# Tuning a helical minibinder against a Xanthobacter DUF2829 protein

The binder covers a patch of strands and loops on a DUF2829 domain-containing protein from Xanthobacter. This surface combines the start of the target's chain, a loop bearing charged and nonpolar side chains, and neighboring strands that display a tyrosine and a histidine. The 74-residue minibinder lays its second and third helices across it.

Target sequence: MTTSVVVKANHGWPVKVTKLDPKIGAPLEFLIEMVEPNTERTVYCHSGQDLLVHEVQPDEVPRGLSFGDALALLKSGKRVAREGWNGKGMFLFLVPGSTFAVNREPLLSIMGEGTEVQYHAHIDMKTAQGYVVPWLASQSDLLSDDWVLVAPAAV

Starting binder: SREEIEKRFRKIKSEFESVKRQVKNGEISLEEAEAKLEDLRSEMGELVIKAPLPPVIDLYKEIYKFMDEVAEKQ

The two are predicted to dock like this:
Amino acid sequence: MTTSVVVKANHGWPVKVTKLDPKIGAPLEFLIEMVEPNTERTVYCHSGQDLLVHEVQPDEVPRGLSFGDALALLKSGKRVAREGWNGKGMFLFLVPGSTFAVNREPLLSIMGEGTEVQYHAHIDMKTAQGYVVPWLASQSDLLSDDWVLVAPAAV
Amino acid sequence: SREEIEKRFRKIKSEFESVKRQVKNGEISLEEAEAKLEDLRSEMGELVIKAPLPPVIDLYKEIYKFMDEVAEKQ
């Protein structure tokens, strides 16, 4: 027997849904689902399981991180920010590298059509104004210990 | 033993692939498939505890994914 449950993250915060099975101990990572803010998801509860529905609180988000920790999170595909930034909605994210044949300006004029180029991975910042810009790490950023994990944005 | 774990893994994987095929071909009902998948989930839970290796965890995850798909169709 299976029960379907619709979980709505109504308040702009993530909802963590854990499938609990008494036959196994601590839940495996894939048994934990995150419902993104302002979205909904149908979750299935199978025989002998319980669902634990938890509203993620602001104080549960990793905070007080060093830049070393923040960099590890960036490399794993997460978004990070400093608590000390005054802008709303600011965060960093890693853009993976790529290799492509040049077929658009400005590279087309600079390198020639079909030239194979390798774009290295880099870190961009989403600014408070909504722009995406290359991030230049300052010494104050690198030496700060107020880095936090940023939850994925709702779509 | 390692040999027993590998034998159990192969048996569960074979049965899971068979259940998937039977559902796709309409050879069993979704309710019957659900019952078979619940047994496989229970067996994989025990195996994952004994041998938490990536292939074992991946099969367990795939069984769960398919159970969700069967539930969605009901």

Helix 2 runs past the target's Met1, Thr2, Ser47, Asp21, Lys23 and Ile24, while helix 3 crosses Phe30, Leu31, Lys19, His46 and Tyr44. Each candidate carries one or two replacements and is compared with the parent, the best design up to that point. All structures and outcomes here come from computation, and none has been checked by experiment.

## Glu34→Tyr + Ala71→Trp

With Glu34→Tyr + Ala71→Trp, the predicted effect is strongly negative. In the parent, Glu34 on helix 2 touches the target's Met1 and hydrogen-bonds to Thr2, while Ala71 on helix 3 rests against Thr2 and Tyr44. The candidate cannot be placed reliably on the target. Two large rings near Thr2 may cause crowding, though neither can be blamed individually.

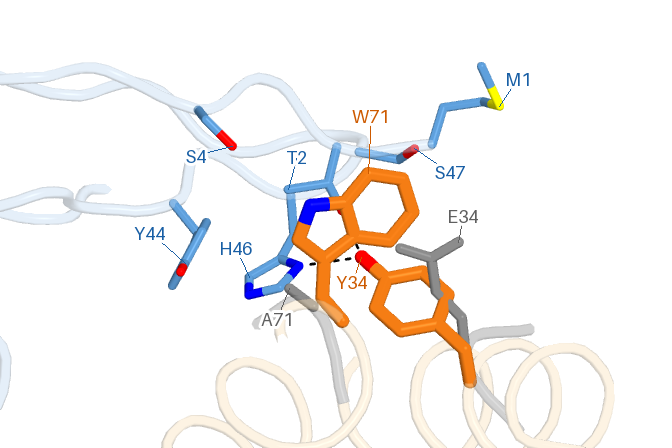
Glu34→Tyr + Ala71→Trp near the target's Met1, Thr2 and Tyr44, with old side chains in gray, new ones in orange and target residues in blue. Each close-up shows one of several predicted models, with close polar atoms joined by dashes; the text counts only contacts that most of the models share.

## Tyr60→Leu

The Tyr60→Leu candidate is predicted to bind better. The helix 3 tyrosine lies against the target's Ile24, Leu28 and Phe30, whereas leucine keeps only Phe30. Lost contacts do not explain a gain, but a smaller side chain without a hydroxyl may settle more easily on this nonpolar patch. This candidate becomes the parent.

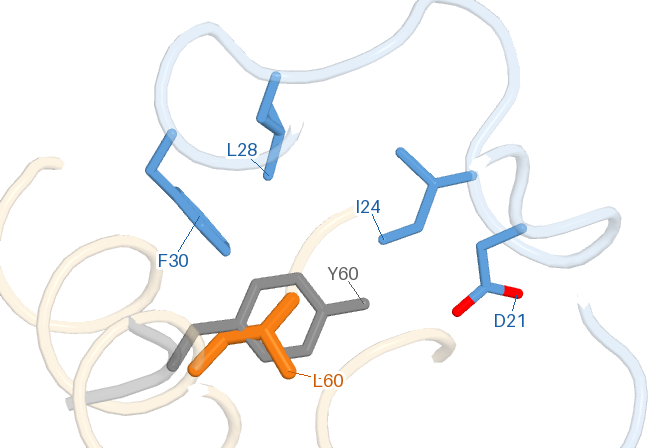
Tyr60→Leu beside the target's Ile24, Leu28 and Phe30.

## Ala71→Val

Computed binding goes down with Ala71→Val. Valine meets the same target residues as alanine, Thr2 and Tyr44. Elsewhere, the binder's Ile49 reaches Lys23 and its Glu34 leaves Met1. Valine branches close to the backbone and suits a helix less well than alanine, which may account for the cost.

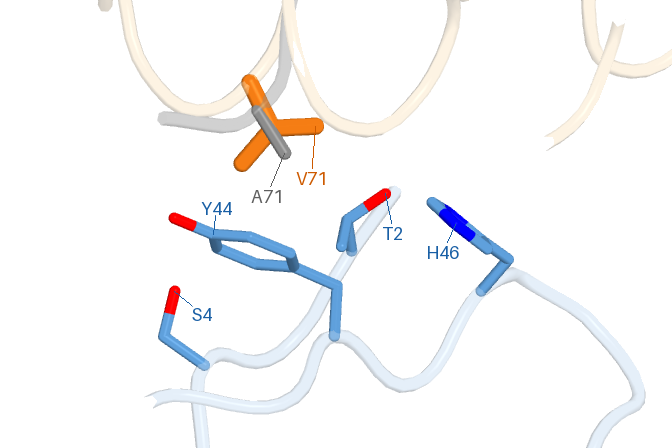
Ala71→Val with the target's Thr2, Tyr44 and His46.

## Glu34→Gln + Tyr64→Gly

Glu34→Gln + Tyr64→Gly ranks far worse. Glutamine keeps the hydrogen bond to the target's Thr2 and adds one to His46, but loses Met1. The parent's Tyr64, on helix 3, touches Lys19, Phe30, Leu31, His46 and Gln49, and hydrogen-bonds to Asp21 and Gln49. Glycine merely grazes His46. Removing that ring is the likelier cause, although the pair does not isolate it.

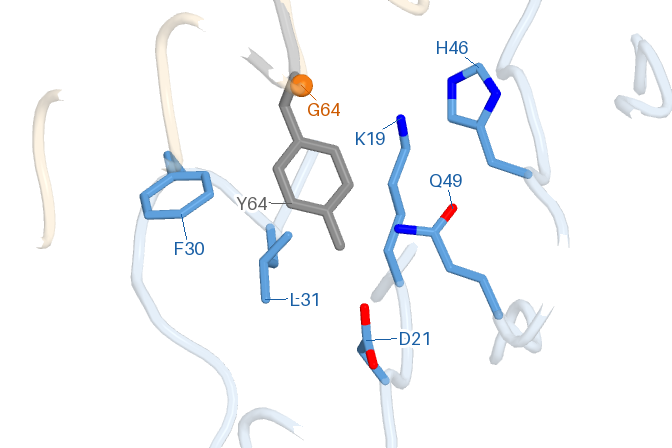
Tyr64→Gly among the target's Lys19, Asp21, Phe30, Leu31, His46 and Gln49.

## Ala71→Thr

Ala71→Thr has a negative predicted effect. Threonine stays against the target's Tyr44, loses alanine's contact with Thr2 and finds no hydrogen bond across the interface. It is branched like valine, so both results suggest that this site prefers a small, helix-friendly residue.

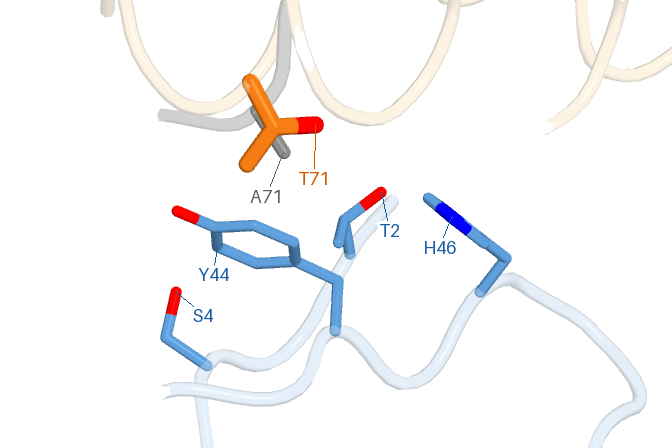
Ala71→Thr near the target's Thr2 and Tyr44.

## Gly45→Asn

Gly45→Asn leaves computed binding about level. Glycine on helix 2 only brushes the target's Lys23 and Ile24, while asparagine leans on Ile24 and hydrogen-bonds to Asp21. However, the binder's Tyr64 loses its own bond to Asp21, and backbone hydrogen bonds shift around Glu34 and Glu38. The gains and losses may cancel, and the parent is unchanged.

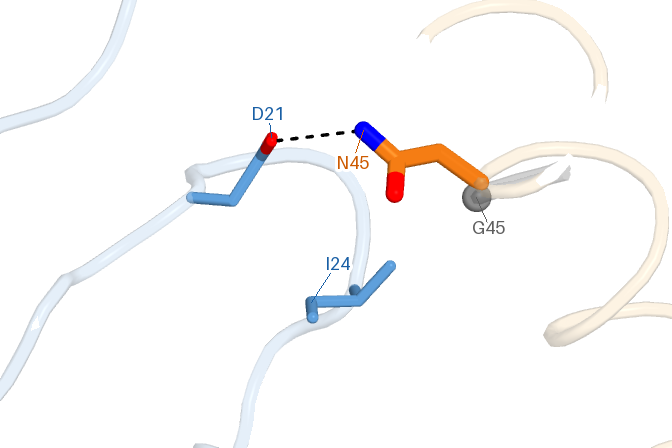
Gly45→Asn next to the target's Asp21 and Ile24.

## Met67→Trp

The Met67→Trp candidate ranks about the same as the parent. Both side chains lie against the target's His46 from helix 3, and tryptophan adds a hydrogen bond to it. The binder's Arg41 and Leu60 gain contacts, but its hydrogen bonds to the backbone of Met1 and Ser47 disappear. The ring seems tolerated without a net benefit and is not kept.

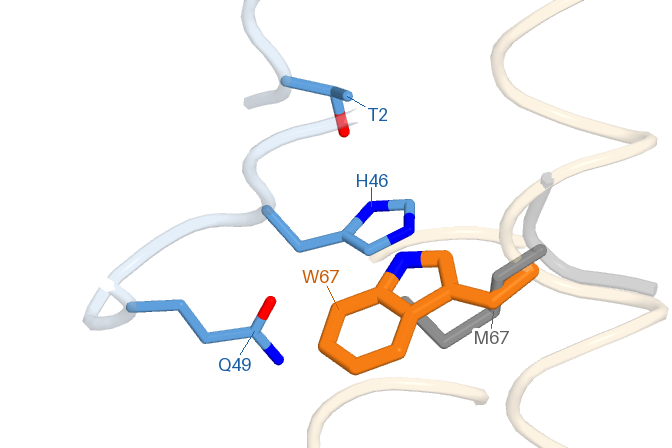
Met67→Trp with the target's Thr2, His46 and Gln49.

## Glu38→Leu + Glu72→Leu

Computed binding falls sharply with Glu38→Leu + Glu72→Leu. On helix 2, Leu38 retains the contact with the target's Ser47 but cannot make glutamate's hydrogen bond to the Met1 backbone, which the binder's Glu34 takes over. On helix 3, Leu72 touches Tyr44 just as glutamate does. The binder's Tyr64 loses packing with His46 and Gln49, and Arg41 with Gln49. These shifts may contribute, but the replacement responsible is unknown.

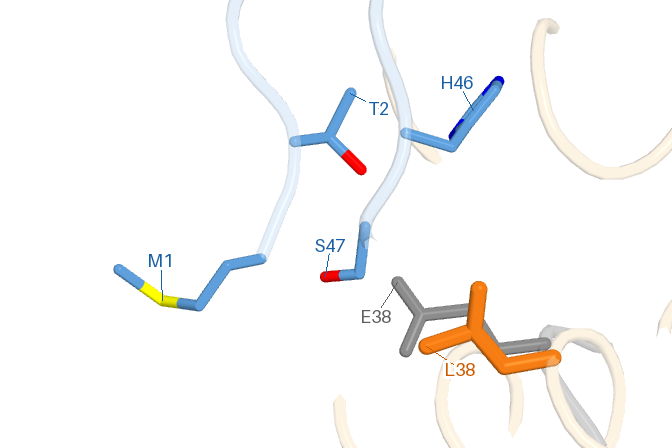
Glu38→Leu beside the target's Met1, Thr2 and Ser47.

## Asp68→Met + Glu72→Tyr

Asp68→Met + Glu72→Tyr is predicted to bind much worse. The parent's Asp68, on helix 3, forms a salt bridge with the target's Lys19, hydrogen-bonds to His46 and, like Glu72, touches Tyr44. It also sits near the like-charged Glu33. Methionine would relieve that repulsion but forfeit the salt bridge, a plausible cost that cannot be separated from the tyrosine's effect. No dependable binding arrangement emerges.

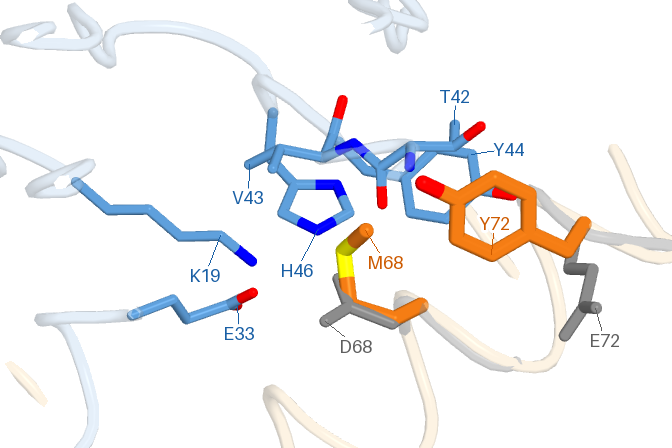
Asp68→Met + Glu72→Tyr, with the candidate overlaid on the parent's pose, near the target's Lys19, Glu33, Tyr44 and His46.

## Lys20→Met + Gly45→Phe

Lys20→Met + Gly45→Phe ranks worse. Position 20, on helix 1, has no lasting target contact with either side chain. Phe45 fills space beside the target's Asp21 and Ile24 that glycine leaves open, and the binder's Tyr64 loses its hydrogen bond to Asp21. A nonpolar ring may be a poor neighbor for that carboxylate, though Met20 could also affect the binder's fold.

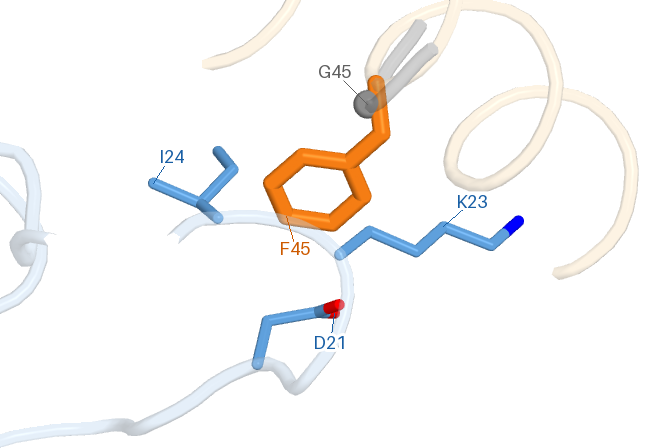
Gly45→Phe against the target's Asp21, Lys23 and Ile24.

## Arg41→Lys

The predicted effect of Arg41→Lys is negative. Arginine on helix 2 forms a salt bridge with the target's Asp21, touches Gln49 and hydrogen-bonds to the Ser47 backbone. Lysine preserves only the backbone bond. The charge is the same, so arginine's longer reach and broad, flat tip probably matter.

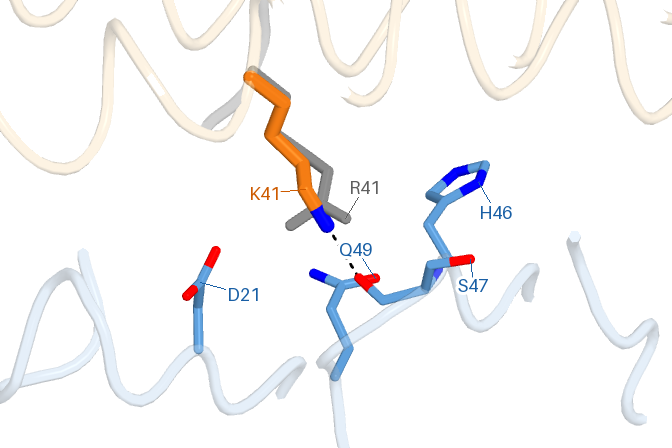
Arg41→Lys among the target's Asp21, Ser47 and Gln49.

## Asp68→Trp

Asp68→Trp sends computed binding far down, and the complex no longer has a trustworthy geometry. Tryptophan cannot reproduce aspartate's salt bridge to the target's Lys19, and its bulk probably fits badly beside Tyr44 and His46. With no accompanying replacement, this candidate shows that position 68 is sensitive on its own.

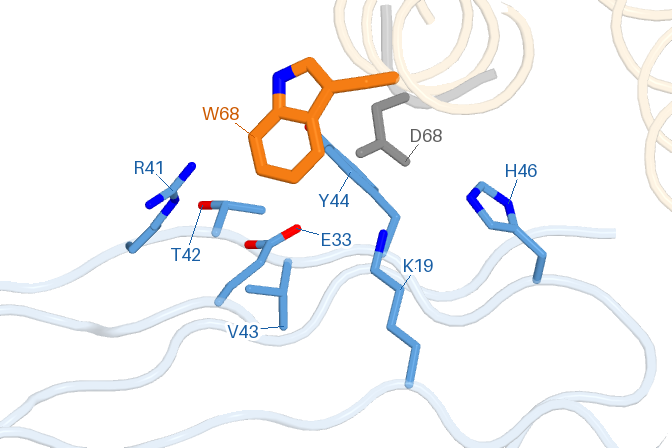
Asp68→Trp near the target's Lys19, Glu33, Tyr44 and His46.

## Glu38→Val

Glu38→Val ranks better. Valine keeps the contact with the target's Ser47 and gives up the hydrogen bond to the Met1 backbone. Further along helix 2, the binder's Arg41, Glu46 and Val48 gain contacts with Pro22, Lys23 and Ile24, respectively. Arg41 loses its Asp21 salt bridge and Gln49 contact, and Tyr64 leaves His46.

A compact residue may let the helix sit more favorably against the loop. Leucine also drops the Met1 bond, but its pairing with Glu72→Leu prevents a direct comparison. The new parent carries Leu60 and Val38.

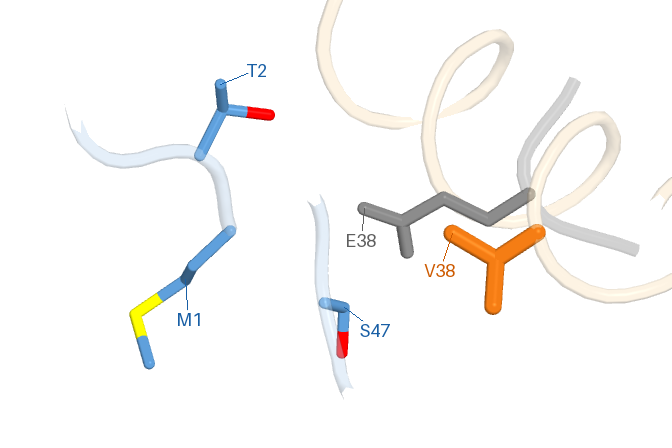
Glu38→Val with the target's Met1, Thr2 and Ser47.

## Met67→Gln

With Met67→Gln, the binder is predicted to bind worse. Glutamine still touches the target's His46, which the binder's Glu34 now reaches too. Arg41 regains its Asp21 salt bridge, but the newly acquired packing with Pro22, Lys23 and Ile24 is lost. Since tryptophan is tolerated here in an earlier parent, His46 may favor a largely nonpolar neighbor.

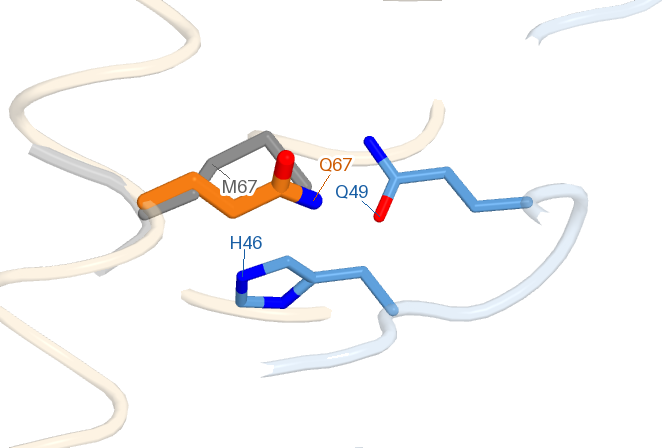
Met67→Gln beside the target's His46 and Gln49.

## Ser42→Arg + Glu46→Lys

The predicted effect of Ser42→Arg + Glu46→Lys, both on helix 2, is strongly negative. The parent's Glu46 forms a salt bridge with the target's Lys23, which Ser42 only grazes. Lys46 finds no stable partner, and Arg42 just skims Ser47. Contacts with Pro22 and Ile24 also weaken, although Arg41 recovers its Asp21 bridge. Added positive charge near Lys23 is a likely cause, with each replacement's share unresolved.

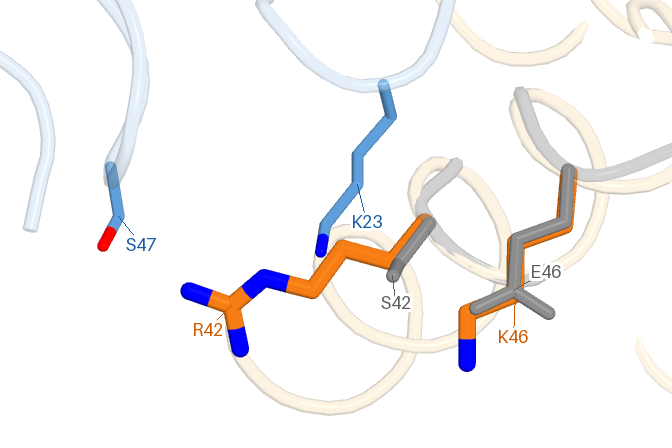
Ser42→Arg + Glu46→Lys near the target's Lys23 and Ser47.

## Lys61→Tyr + Tyr64→Trp

Lys61→Tyr + Tyr64→Trp ranks far below the parent. On helix 3, Tyr61 touches the target's Phe30 as lysine does. Trp64 spreads across Lys19, Asp21, Phe30, Leu31, His46 and Gln49, but lacks tyrosine's hydrogen bonds to Asp21 and Gln49. Broader packing may not repay the loss of the hydroxyl, though Tyr61 could also contribute.

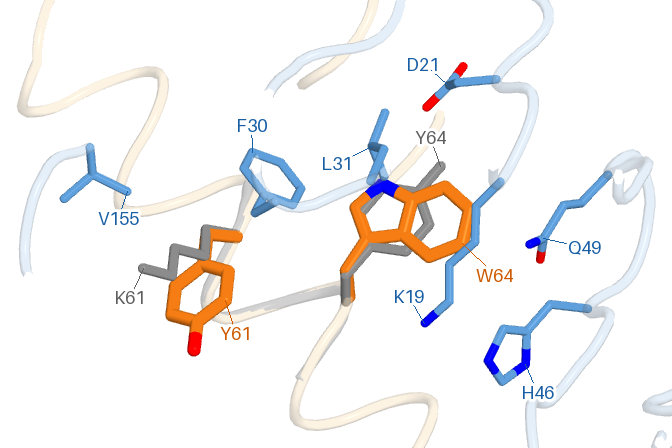
Lys61→Tyr + Tyr64→Trp, with the parent overlaid on the new pose, near the target's Asp21, Phe30, Leu31 and Gln49.

## Asp68→Pro

Computed binding drops steeply with Asp68→Pro, leaving the binder's placement uncertain. Proline offers neither the charge that pairs with the target's Lys19 nor a side-chain hydrogen bond for His46. It also lacks a backbone NH and may distort helix 3.

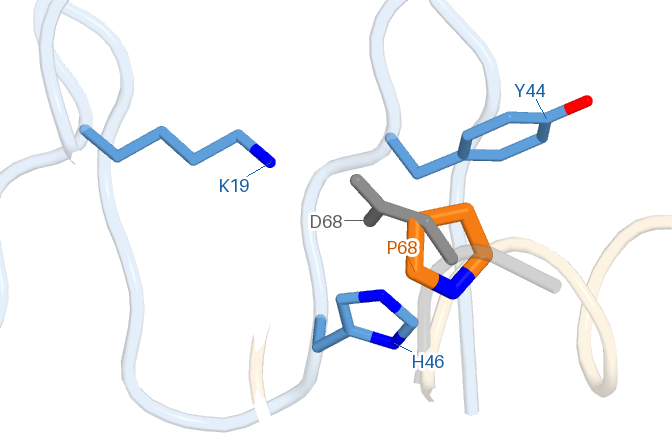
Asp68→Pro with the target's Lys19, Tyr44 and His46.

## Lys61→Leu + Asp68→Glu

Lys61→Leu + Asp68→Glu is predicted to bind far worse, again without a reliable model of the complex. Leucine seems a reasonable substitute for lysine beside the target's Phe30, and glutamate preserves the charge facing Lys19. Its extra length may misplace the carboxylate relative to Lys19 and His46, or bring it nearer Glu33, but Leu61 cannot be ruled out.

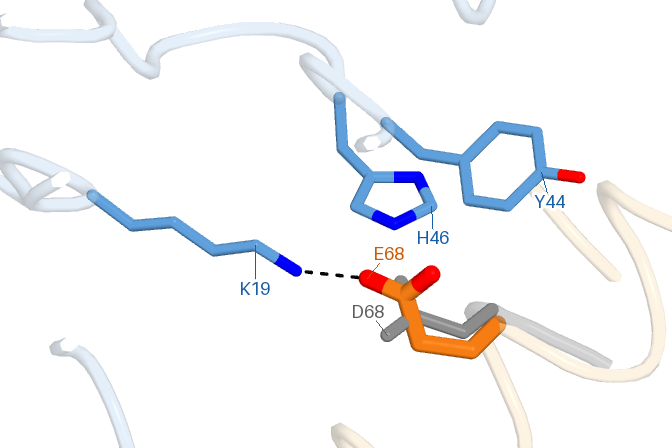
Asp68→Glu near the target's Lys19, Tyr44 and His46.

## Gly45→Ser + Ile57→Leu

Computed binding goes up with Gly45→Ser + Ile57→Leu. Where glycine makes only glancing contact, serine hydrogen-bonds to the target's Asp21 and nestles against Lys23 and Ile24. The binder's Ser42 and Ile49 also engage Lys23. On helix 3, Leu57 trades isoleucine's packing against Phe30 for light contact with Leu28 and Phe30, while Tyr64 loses its Phe30 contact and Gln49 hydrogen bond.

Asparagine also bonds to Asp21 without a gain, so that bond alone is an incomplete explanation. Serine's smaller size may help, as may leucine's preference for helices. Both replacements are carried forward.

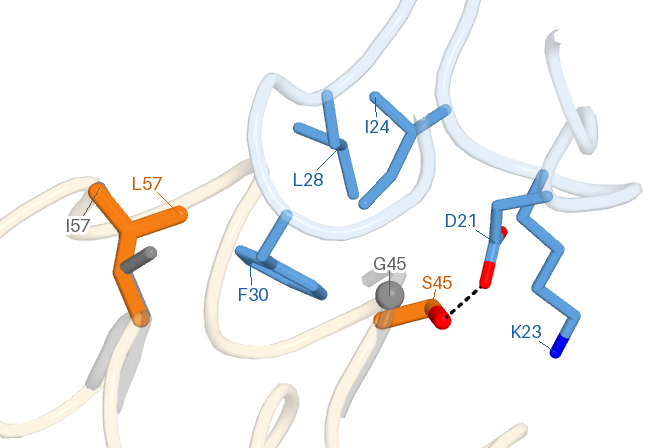
Gly45→Ser + Ile57→Leu along the target's Asp21, Lys23, Ile24, Leu28 and Phe30.

## The resulting design

The best design overall combines Glu38→Val + Gly45→Ser + Ile57→Leu + Tyr60→Leu. It ranks far better than the starting binder, and its interface is predicted with confidence.

Final binder: SREEIEKRFRKIKSEFESVKRQVKNGEISLEEAEAKLVDLRSEMSELVIKAPLPPVLDLLKEIYKFMDEVAEKQ

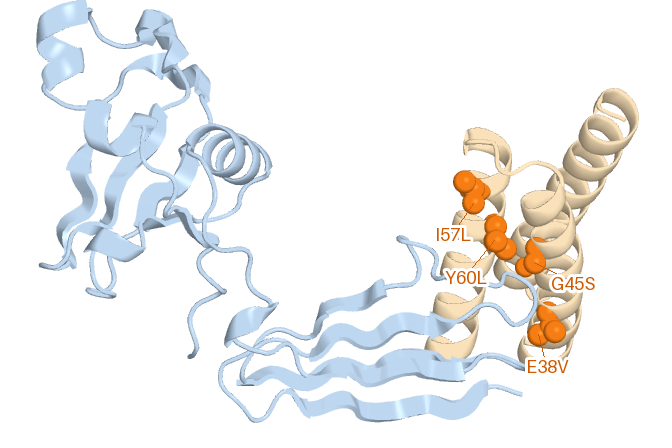
The whole final complex, with the target in pale blue, the binder in pale orange and side chains that differ from the start as orange spheres.

## What this target wants from a binder

On helix 3, the predictions favor Asp68 facing the target's Lys19 and His46, and Tyr64 bonding to Asp21 while resting against Leu31 and Gln49. They prefer leucine to tyrosine at position 60 beside Phe30, a largely nonpolar residue at 67 beside His46, and alanine at 71 beside Tyr44.

On helix 2, they favor compact Val38 against the target's Ser47 and arginine over lysine at 41. The best design also holds Thr2 with Glu34, and covers the Asp21–Ile24 loop with small, polar Ser42 and Ser45, acidic Glu46, and nonpolar Val48 and Ile49. Support for Ser45 and Leu57 comes only as a pair.

The predictions argue against replacing Asp68 or putting valine or threonine at 71. With less certainty, because those replacements come in pairs, they also disfavor changing Tyr64, placing an aromatic ring at 45 and adding positive charge near the target's Lys23.